Mutating a minibinder against a DUF3793 protein

The target was a DUF3793 domain-containing protein from Eubacteriales, possibly represented here by a single domain.

Target sequence: MSDEMIIEHCSPTLAGIKTGNLFSCEYSDRQCFLKEICRLNRVLVKKGINAIPVRYSENRVLIYVFRPAFLAKDFKDNDTASLLEELGYEATDVRACVRCLSKKLFNLSSSKEFPHEIGLFLGYPVDDVKGFMKHKGECSKCTGRWKVYGDVERAKQTFDKYDKCTRDYMKRFRAGTSLDSLTVFA

Starting binder sequence: MKKKSKKLIKKLKKIFNKEIKKIAKIAKKTGSEKAEIAYWLLVSLEVIIDHFVEDVNKSDSDKKDFKNAIKLLIILLEEFFSVIYYYIKK

This is the structural model for those sequences.
């Protein structure tokens, strides 16, 4: 897991414009990977970002990179908190929410549904998360980083903002700017 | 499933949960940025430990797989506490 990979997948979170990102990568040696997670957290934690491996498979790991302060703020929204409580989360305890999501992701099997509420942990609009769950991923109004069921124009503006952020960050990284310098304190 | 191993892992989780509660109190009481950082690093470590516990519980593997899991846990403890102490002692 490299700094370039983090920037490619997580730039909106690094820039302080998104609550979190989720991505998977390959690993061959769990010990080396876990040392890389610790190194990554040394760089990012002082900027308000945590990186947590939330699911391992044979040769892939799913990594949640997020801003706990943004997550806590998102969960104060009444609609978001209500949905989380319906799904068994303690919405006022963000640590417990992250642990609960991690347990759901870790215990996934081929017969279990993916926890679609994960969009709330990534900063997706609650109406789009609700719409996805209601329609089981069908009949969206448009699709980008997530499937849109609510305000299409706002979502498209957000997709464009995230895409521009990622392109800018990748360009600056390849020109020599470090991960630490790219990551906004927020 | 190995009862000794489960007991040890449960004891480790209890110790970490106690430390997490201490740091959470300091962060809430002082508003300290250092304490908030330490708190979320401990949450991250606790999540990783939960994954190791579930790996041990799901494995019908021999003692070698369990010993490897414990070695990984010790490495994680050393690395995460190194980061935590750096931020706390500032």

All structures and binding effects described here were computed, and none was measured.

The first design, I20L, scored about level with the starting binder, which remained the template, the best design so far and the basis for each new mutation. I20, in the binder's first helix, had no consistent contact with the target, and leucine only grazed target R99. Exchanging similar hydrophobic side chains at the margin of the interface apparently mattered little.

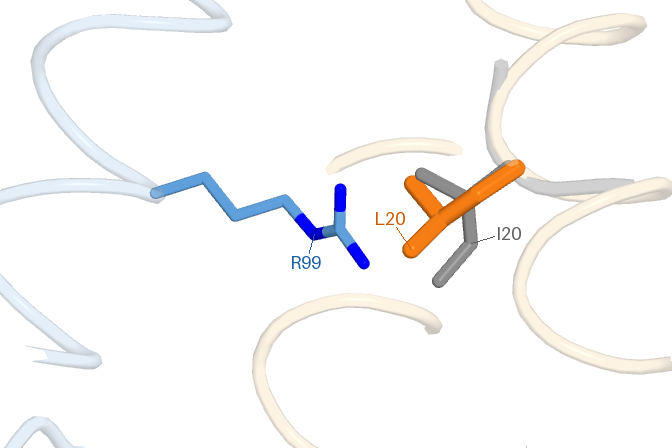
I20L near target R99, with the old binder laid onto the new pose; in the close-ups the old side chain is gray, the new one orange and target residues blue. Dashes in these pictures mark polar contacts in a single prediction; a bond that most other predictions lack is treated as absent in the text.

K58D was predicted to leave affinity essentially unchanged and was not kept. K58, in the loop between the binder's second and third helices, had brushed target F106 and N107, whereas aspartate made no lasting contact. Even a charge reversal was tolerated, suggesting that the lysine's positive charge contributed little.

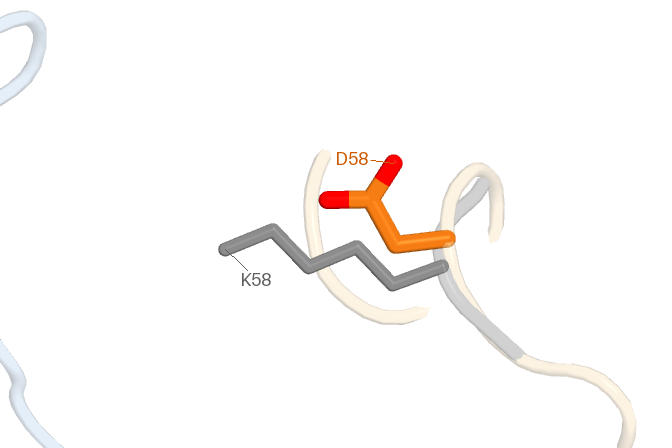
K58D, with the old binder laid onto the new pose and no target residue close enough to be drawn.

S59K, at the next loop position, scored above the template and replaced it. Neither serine nor lysine engaged the target consistently, so the contacts did not explain the gain. An effect on the loop's conformation or the binder's overall charge was possible, but remained a guess.

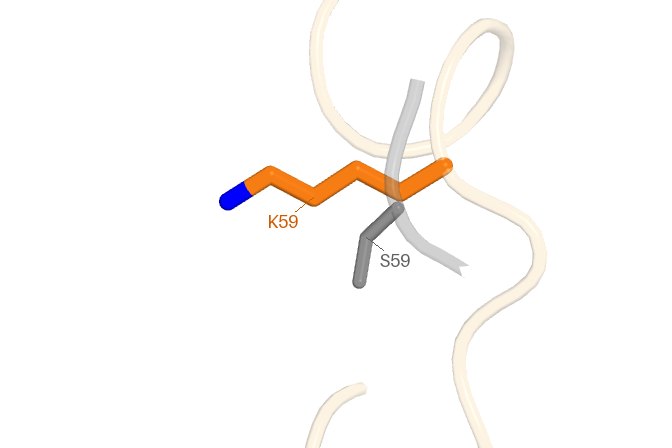
S59K, with no target residue close enough to be drawn.

With E46D, in the binder's second helix, the predicted stability of the complex hardly moved, and glutamate stayed. E46 had formed salt bridges with target R95 and R99, but the shorter aspartate reached only R99. Meanwhile binder E36 picked up R95, and binder D50 lost its bridge to R99. The acidic side chains seemed able to share out these arginines in more than one way.

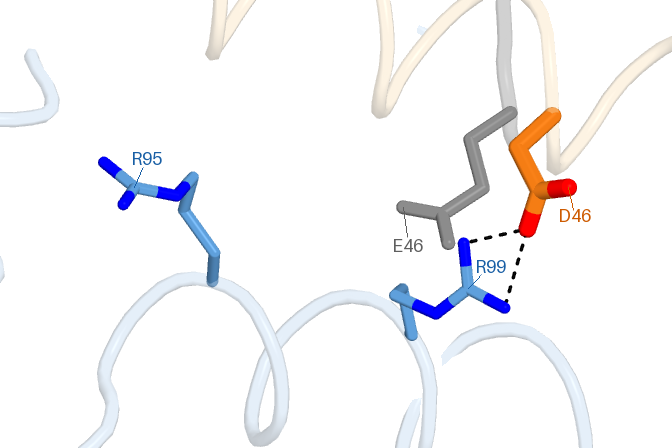
E46D with target R95 and R99.

K58I was expected to reduce affinity and was dropped. In the current template, binder K58 hydrogen-bonded to target N107; with isoleucine, the binder could not be placed on the target reliably. Loss of that bond was an incomplete explanation, since aspartate had been tolerated without touching the target. More plausibly, a hydrophobic, beta-branched side chain suited this loop less well than a polar one.

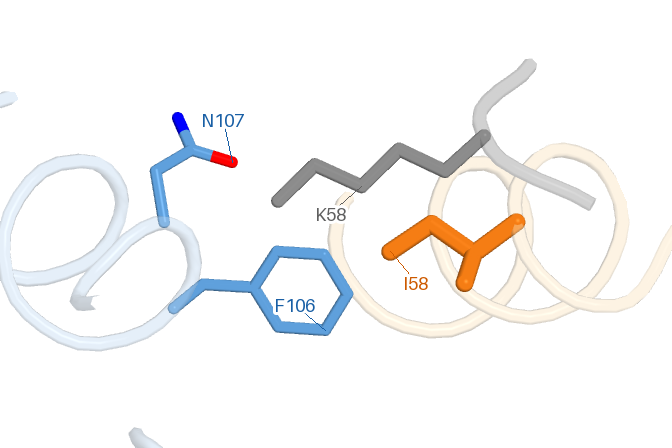
K58I with target F106 and N107.

D55E was predicted to stabilize the complex and joined S59K in the template. Binder D55, near the end of the second helix, already formed a salt bridge with target R30. Glutamate preserved it and also lay against target F106. The extra methylene group probably let one side chain serve both partners, offering its carboxylate to the arginine and its nonpolar stem to the aromatic ring.

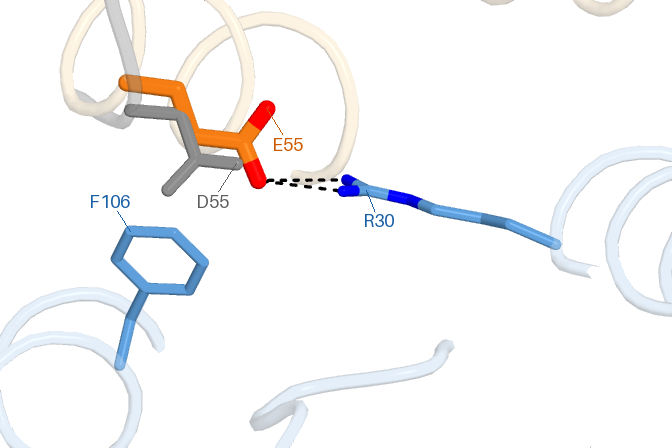
D55E with target R30 and F106.

L72E, in the binder's third helix, scored below the template, so leucine was retained. L72 had rested against target R30 and Q31, while glutamate kept only a glancing contact with R30. An acid beside an arginine might look attractive, but no salt bridge formed there. The position appeared to need nonpolar bulk, since even polar target residues offer hydrocarbon stems that a leucine can cover.

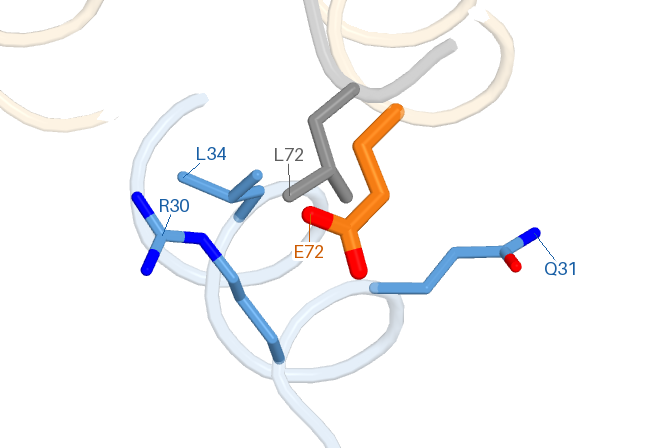
L72E with target R30, Q31 and L34.

V47S was predicted to destabilize the complex and was discarded. Binder V47, midway along the second helix, had been in contact with target I52 and R99. Serine merely skimmed target P53, S102 and F106, and the binder shifted on the target, with its N17 and I20 moving from target R95 to R99. A small polar side chain probably could not replace the hydrophobic contact with I52 that helped seat the helix.

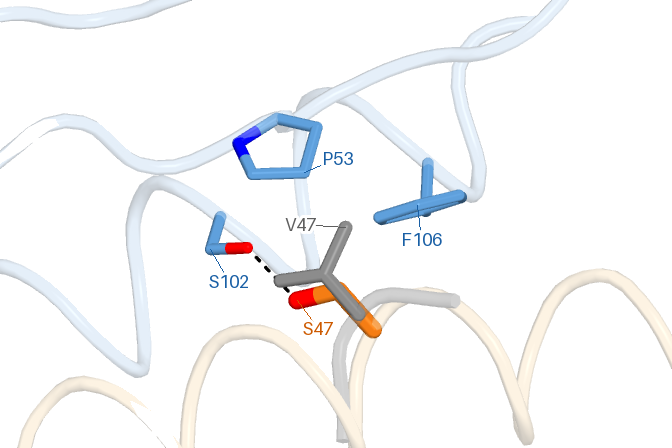
V47S with target P53, S102 and F106, the old binder laid onto the new pose.

W40R, also in the second helix, was expected to enhance affinity and was carried forward. Binder W40 had nestled among target F66, P68, V94 and V98. Arginine left that hydrophobic patch and lay along target V45, while the backbone hydrogen bond from this position to target N50 survived. Binder S44 gained a hydrogen bond to target N41, although binder N17 and Y39 lost contact with target R95. Giving up so much aromatic contact would usually look costly; here the flexible arginine may have allowed the helix to settle more favorably beside target N41 and V45.

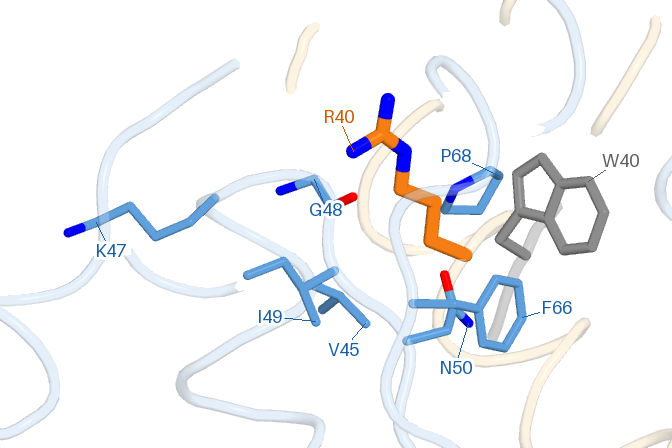
W40R with target V45, K47, G48, I49, N50, F66 and P68.

Y39L scored below the new template and was set aside. Binder Y39 had only a marginal contact with target R95 by this stage, and leucine had no dependable contact at all. So small a change at the interface did not readily account for the loss. The tyrosine might have supported the binder's own fold, though nothing established this.

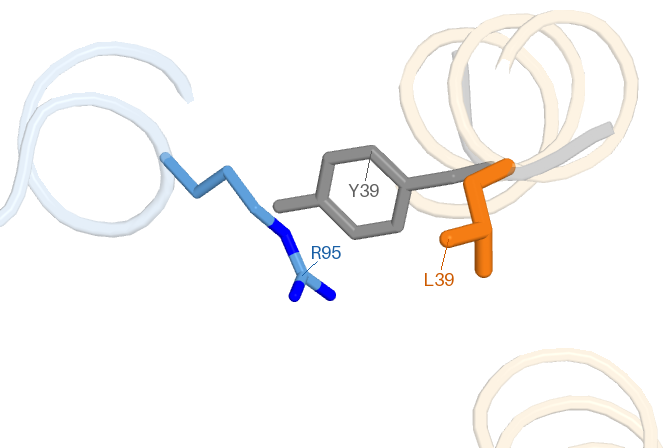
Y39L with target R95.

L76I, in the third helix, was predicted to stabilize the complex and entered the template. Binder L76 had only just reached target L34, whereas isoleucine sat firmly against it. Binder I48 also came into contact with L34, while binder I75 lost its contact with target K35. Because leucine and isoleucine are isomers, the benefit likely came from shape, with the different branching giving a closer hydrophobic fit around target L34.

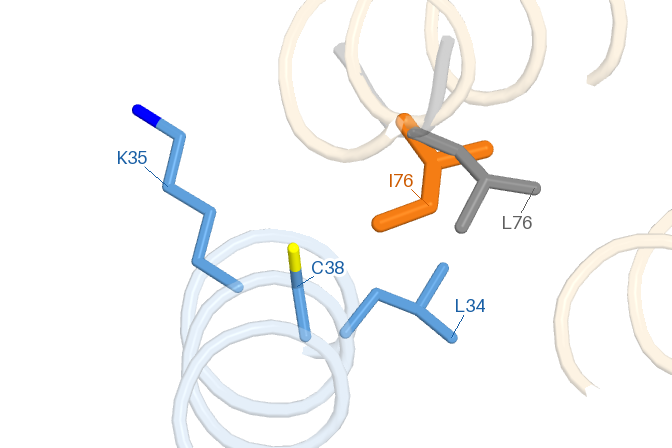
L76I with target L34, K35 and C38.

R40W, which restored the original tryptophan, was expected to reduce affinity, and arginine stayed. In this template binder R40 lay against target V45 and G48 and hydrogen-bonded to the G48 backbone. Tryptophan returned to target F66, P68, V94 and V98, but the G48 bond disappeared. So did the hydrogen bonds from binder S44 to target N41 and from binder E54 to target N107, along with binder I48's contact with target L34. The reversal supported the idea that filling this hydrophobic patch came at a price along the rest of the helix.

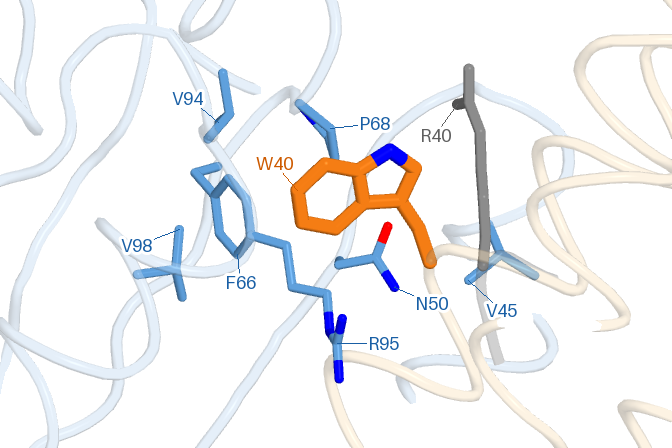
R40W with target V45, N50, F66, P68, V94, R95 and V98.

E33F made no appreciable difference to predicted affinity and was not adopted. Binder E33, early in the second helix, had no persistent partner on the target, and phenylalanine made only faint contact with target K46 and F185. Binder I37 gained contact with target V45, and binder L72 with target L34, without evident benefit. The ring was probably too peripheral to bury much surface.

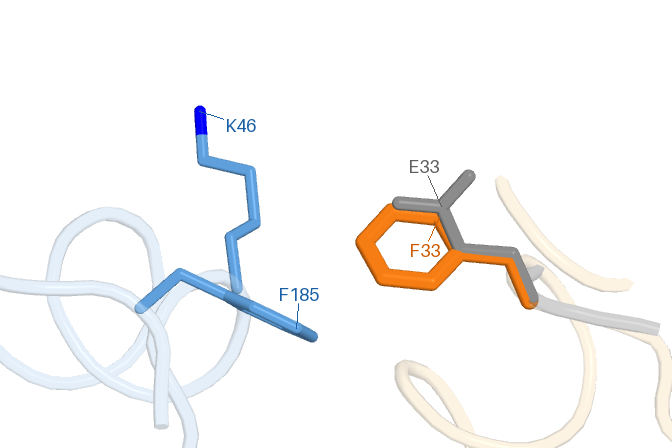
E33F with target K46 and F185.

K58Q scored about the same as the template, which kept its lysine. Binder K58 was now making no regular contact with the target, and glutamine just brushed target F106. Lysine, aspartate and glutamine had thus all been acceptable in this loop position, whereas isoleucine had not. That pattern suggested a preference for polarity, with no need for a particular charge or partner.

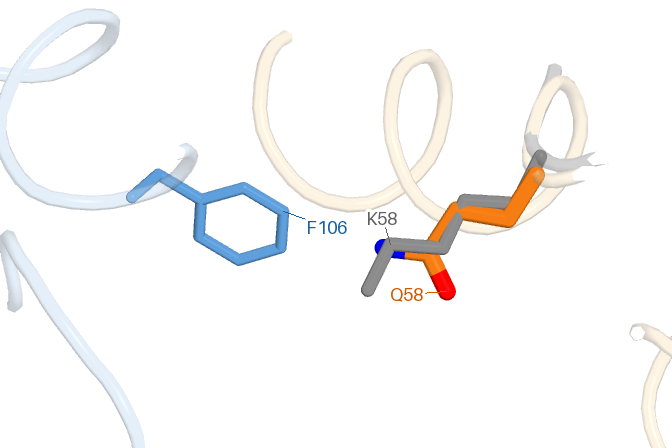
K58Q with target F106.

R40H was predicted to destabilize the complex severely and was rejected. Binder R40 had contacted target V45 and reached the backbone of target G48, but the histidine variant gave no trustworthy binding arrangement, so its contacts could not be interpreted. Histidine is shorter, more rigid and mostly uncharged at neutral pH. It may have offered neither arginine's reach nor the broad hydrophobic surface with which tryptophan partly compensated.

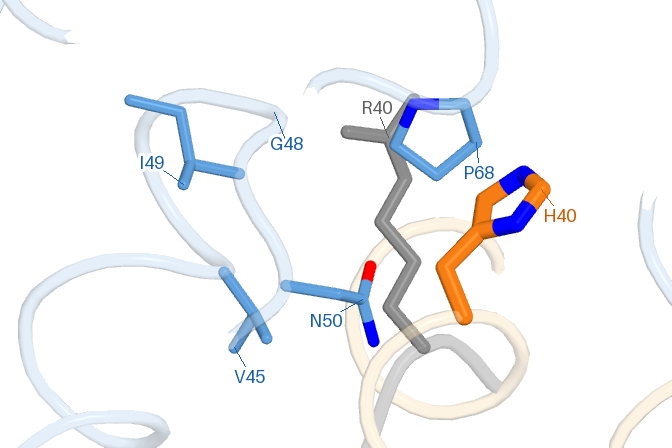
R40H with target V45, G48, I49, N50 and P68, the variant laid onto the earlier design's pose.

I76W scored far below the template, and isoleucine was kept. Binder I76 had fitted against target L34, and tryptophan touched both L34 and C38. Elsewhere, however, binder I48 lost target L34, binder E79 lost target K35, and binder S44 lost its hydrogen bond to target N41. The indole was probably too large for a space that accepted leucine and favored isoleucine, and so disturbed its neighbors.

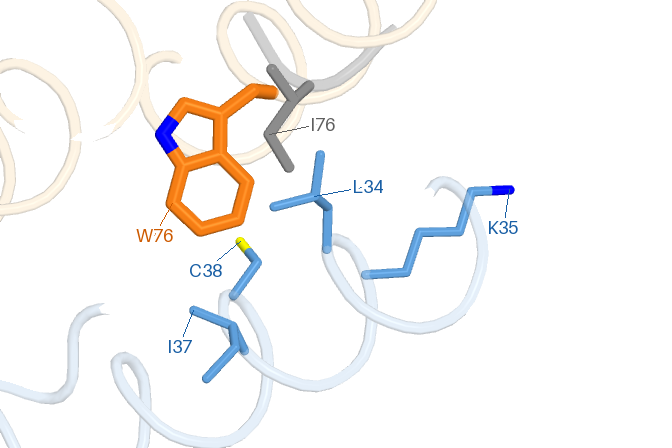
I76W with target L34, K35, I37 and C38.

E55Y was expected to reduce affinity sharply and was not retained. Binder E55 had paired with target R30 and leaned against target F106, whereas tyrosine held neither. Binder F52 also lost its contacts with target R30 and L34, and binder I48 lost L34. Both acids tried at position 55 had formed the salt bridge, so its loss was a likely cause, perhaps compounded by the bulk of the ring.

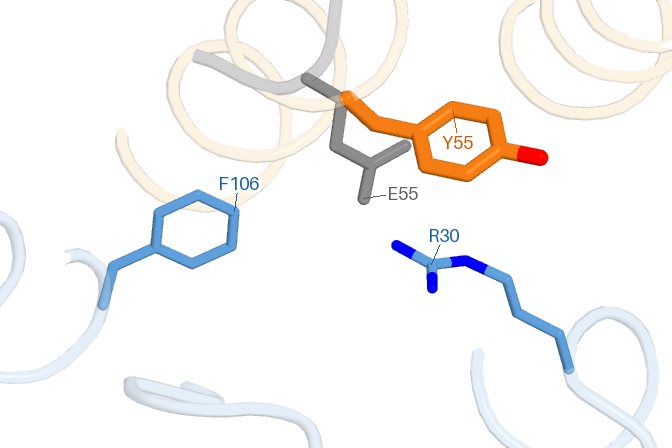
E55Y with target R30 and F106.

The best design overall was therefore W40R/D55E/S59K/L76I. It scored far above the starting binder, and its interface was predicted with confidence.

Final binder sequence: MKKKSKKLIKKLKKIFNKEIKKIAKIAKKTGSEKAEIAYRLLVSLEVIIDHFVEEVNKKDSDKKDFKNAIKLLIIILEEFFSVIYYYIKK

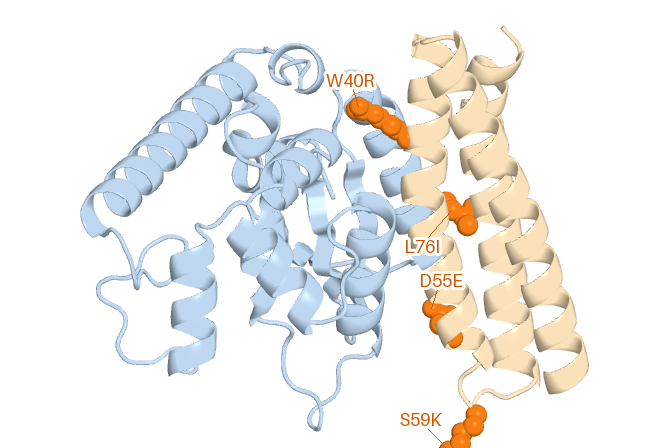
The whole final complex, with the target pale blue, the binder pale orange and the side chains that differ from the start shown as orange spheres.

Taken together, the predictions favored a binder whose second and third helices presented closely fitted hydrophobic side chains bordered by polar contacts. Binder I48, F52 and I76 gathered around target L34, V47 covered target I52, and L72 lay against target R30 and Q31. Positions 47 and 72 were better nonpolar, and position 76 did best with a compact, branched side chain. Binder L41, H51 and F80 also met the target, at V45, the P53–V54 stretch and C38 respectively, but were never varied.

Among the polar positions, the predictions favored arginine at binder position 40, reaching the target G48 backbone, and glutamate at 55, spanning target R30 and F106. Either acid served at binder position 46, facing target R95 and R99. In the binder's loop, position 58 accepted each polar residue tried, and lysine was preferred at 59 for reasons the contacts did not reveal; the preference for tyrosine at 39 was similarly unexplained. The changes to avoid, on these predictions, were serine at 47, glutamate at 72, isoleucine at 58, leucine at 39, and aromatic rings at 40, 55 or 76, where a ring could add local contact or none at all and still leave the whole interface worse off.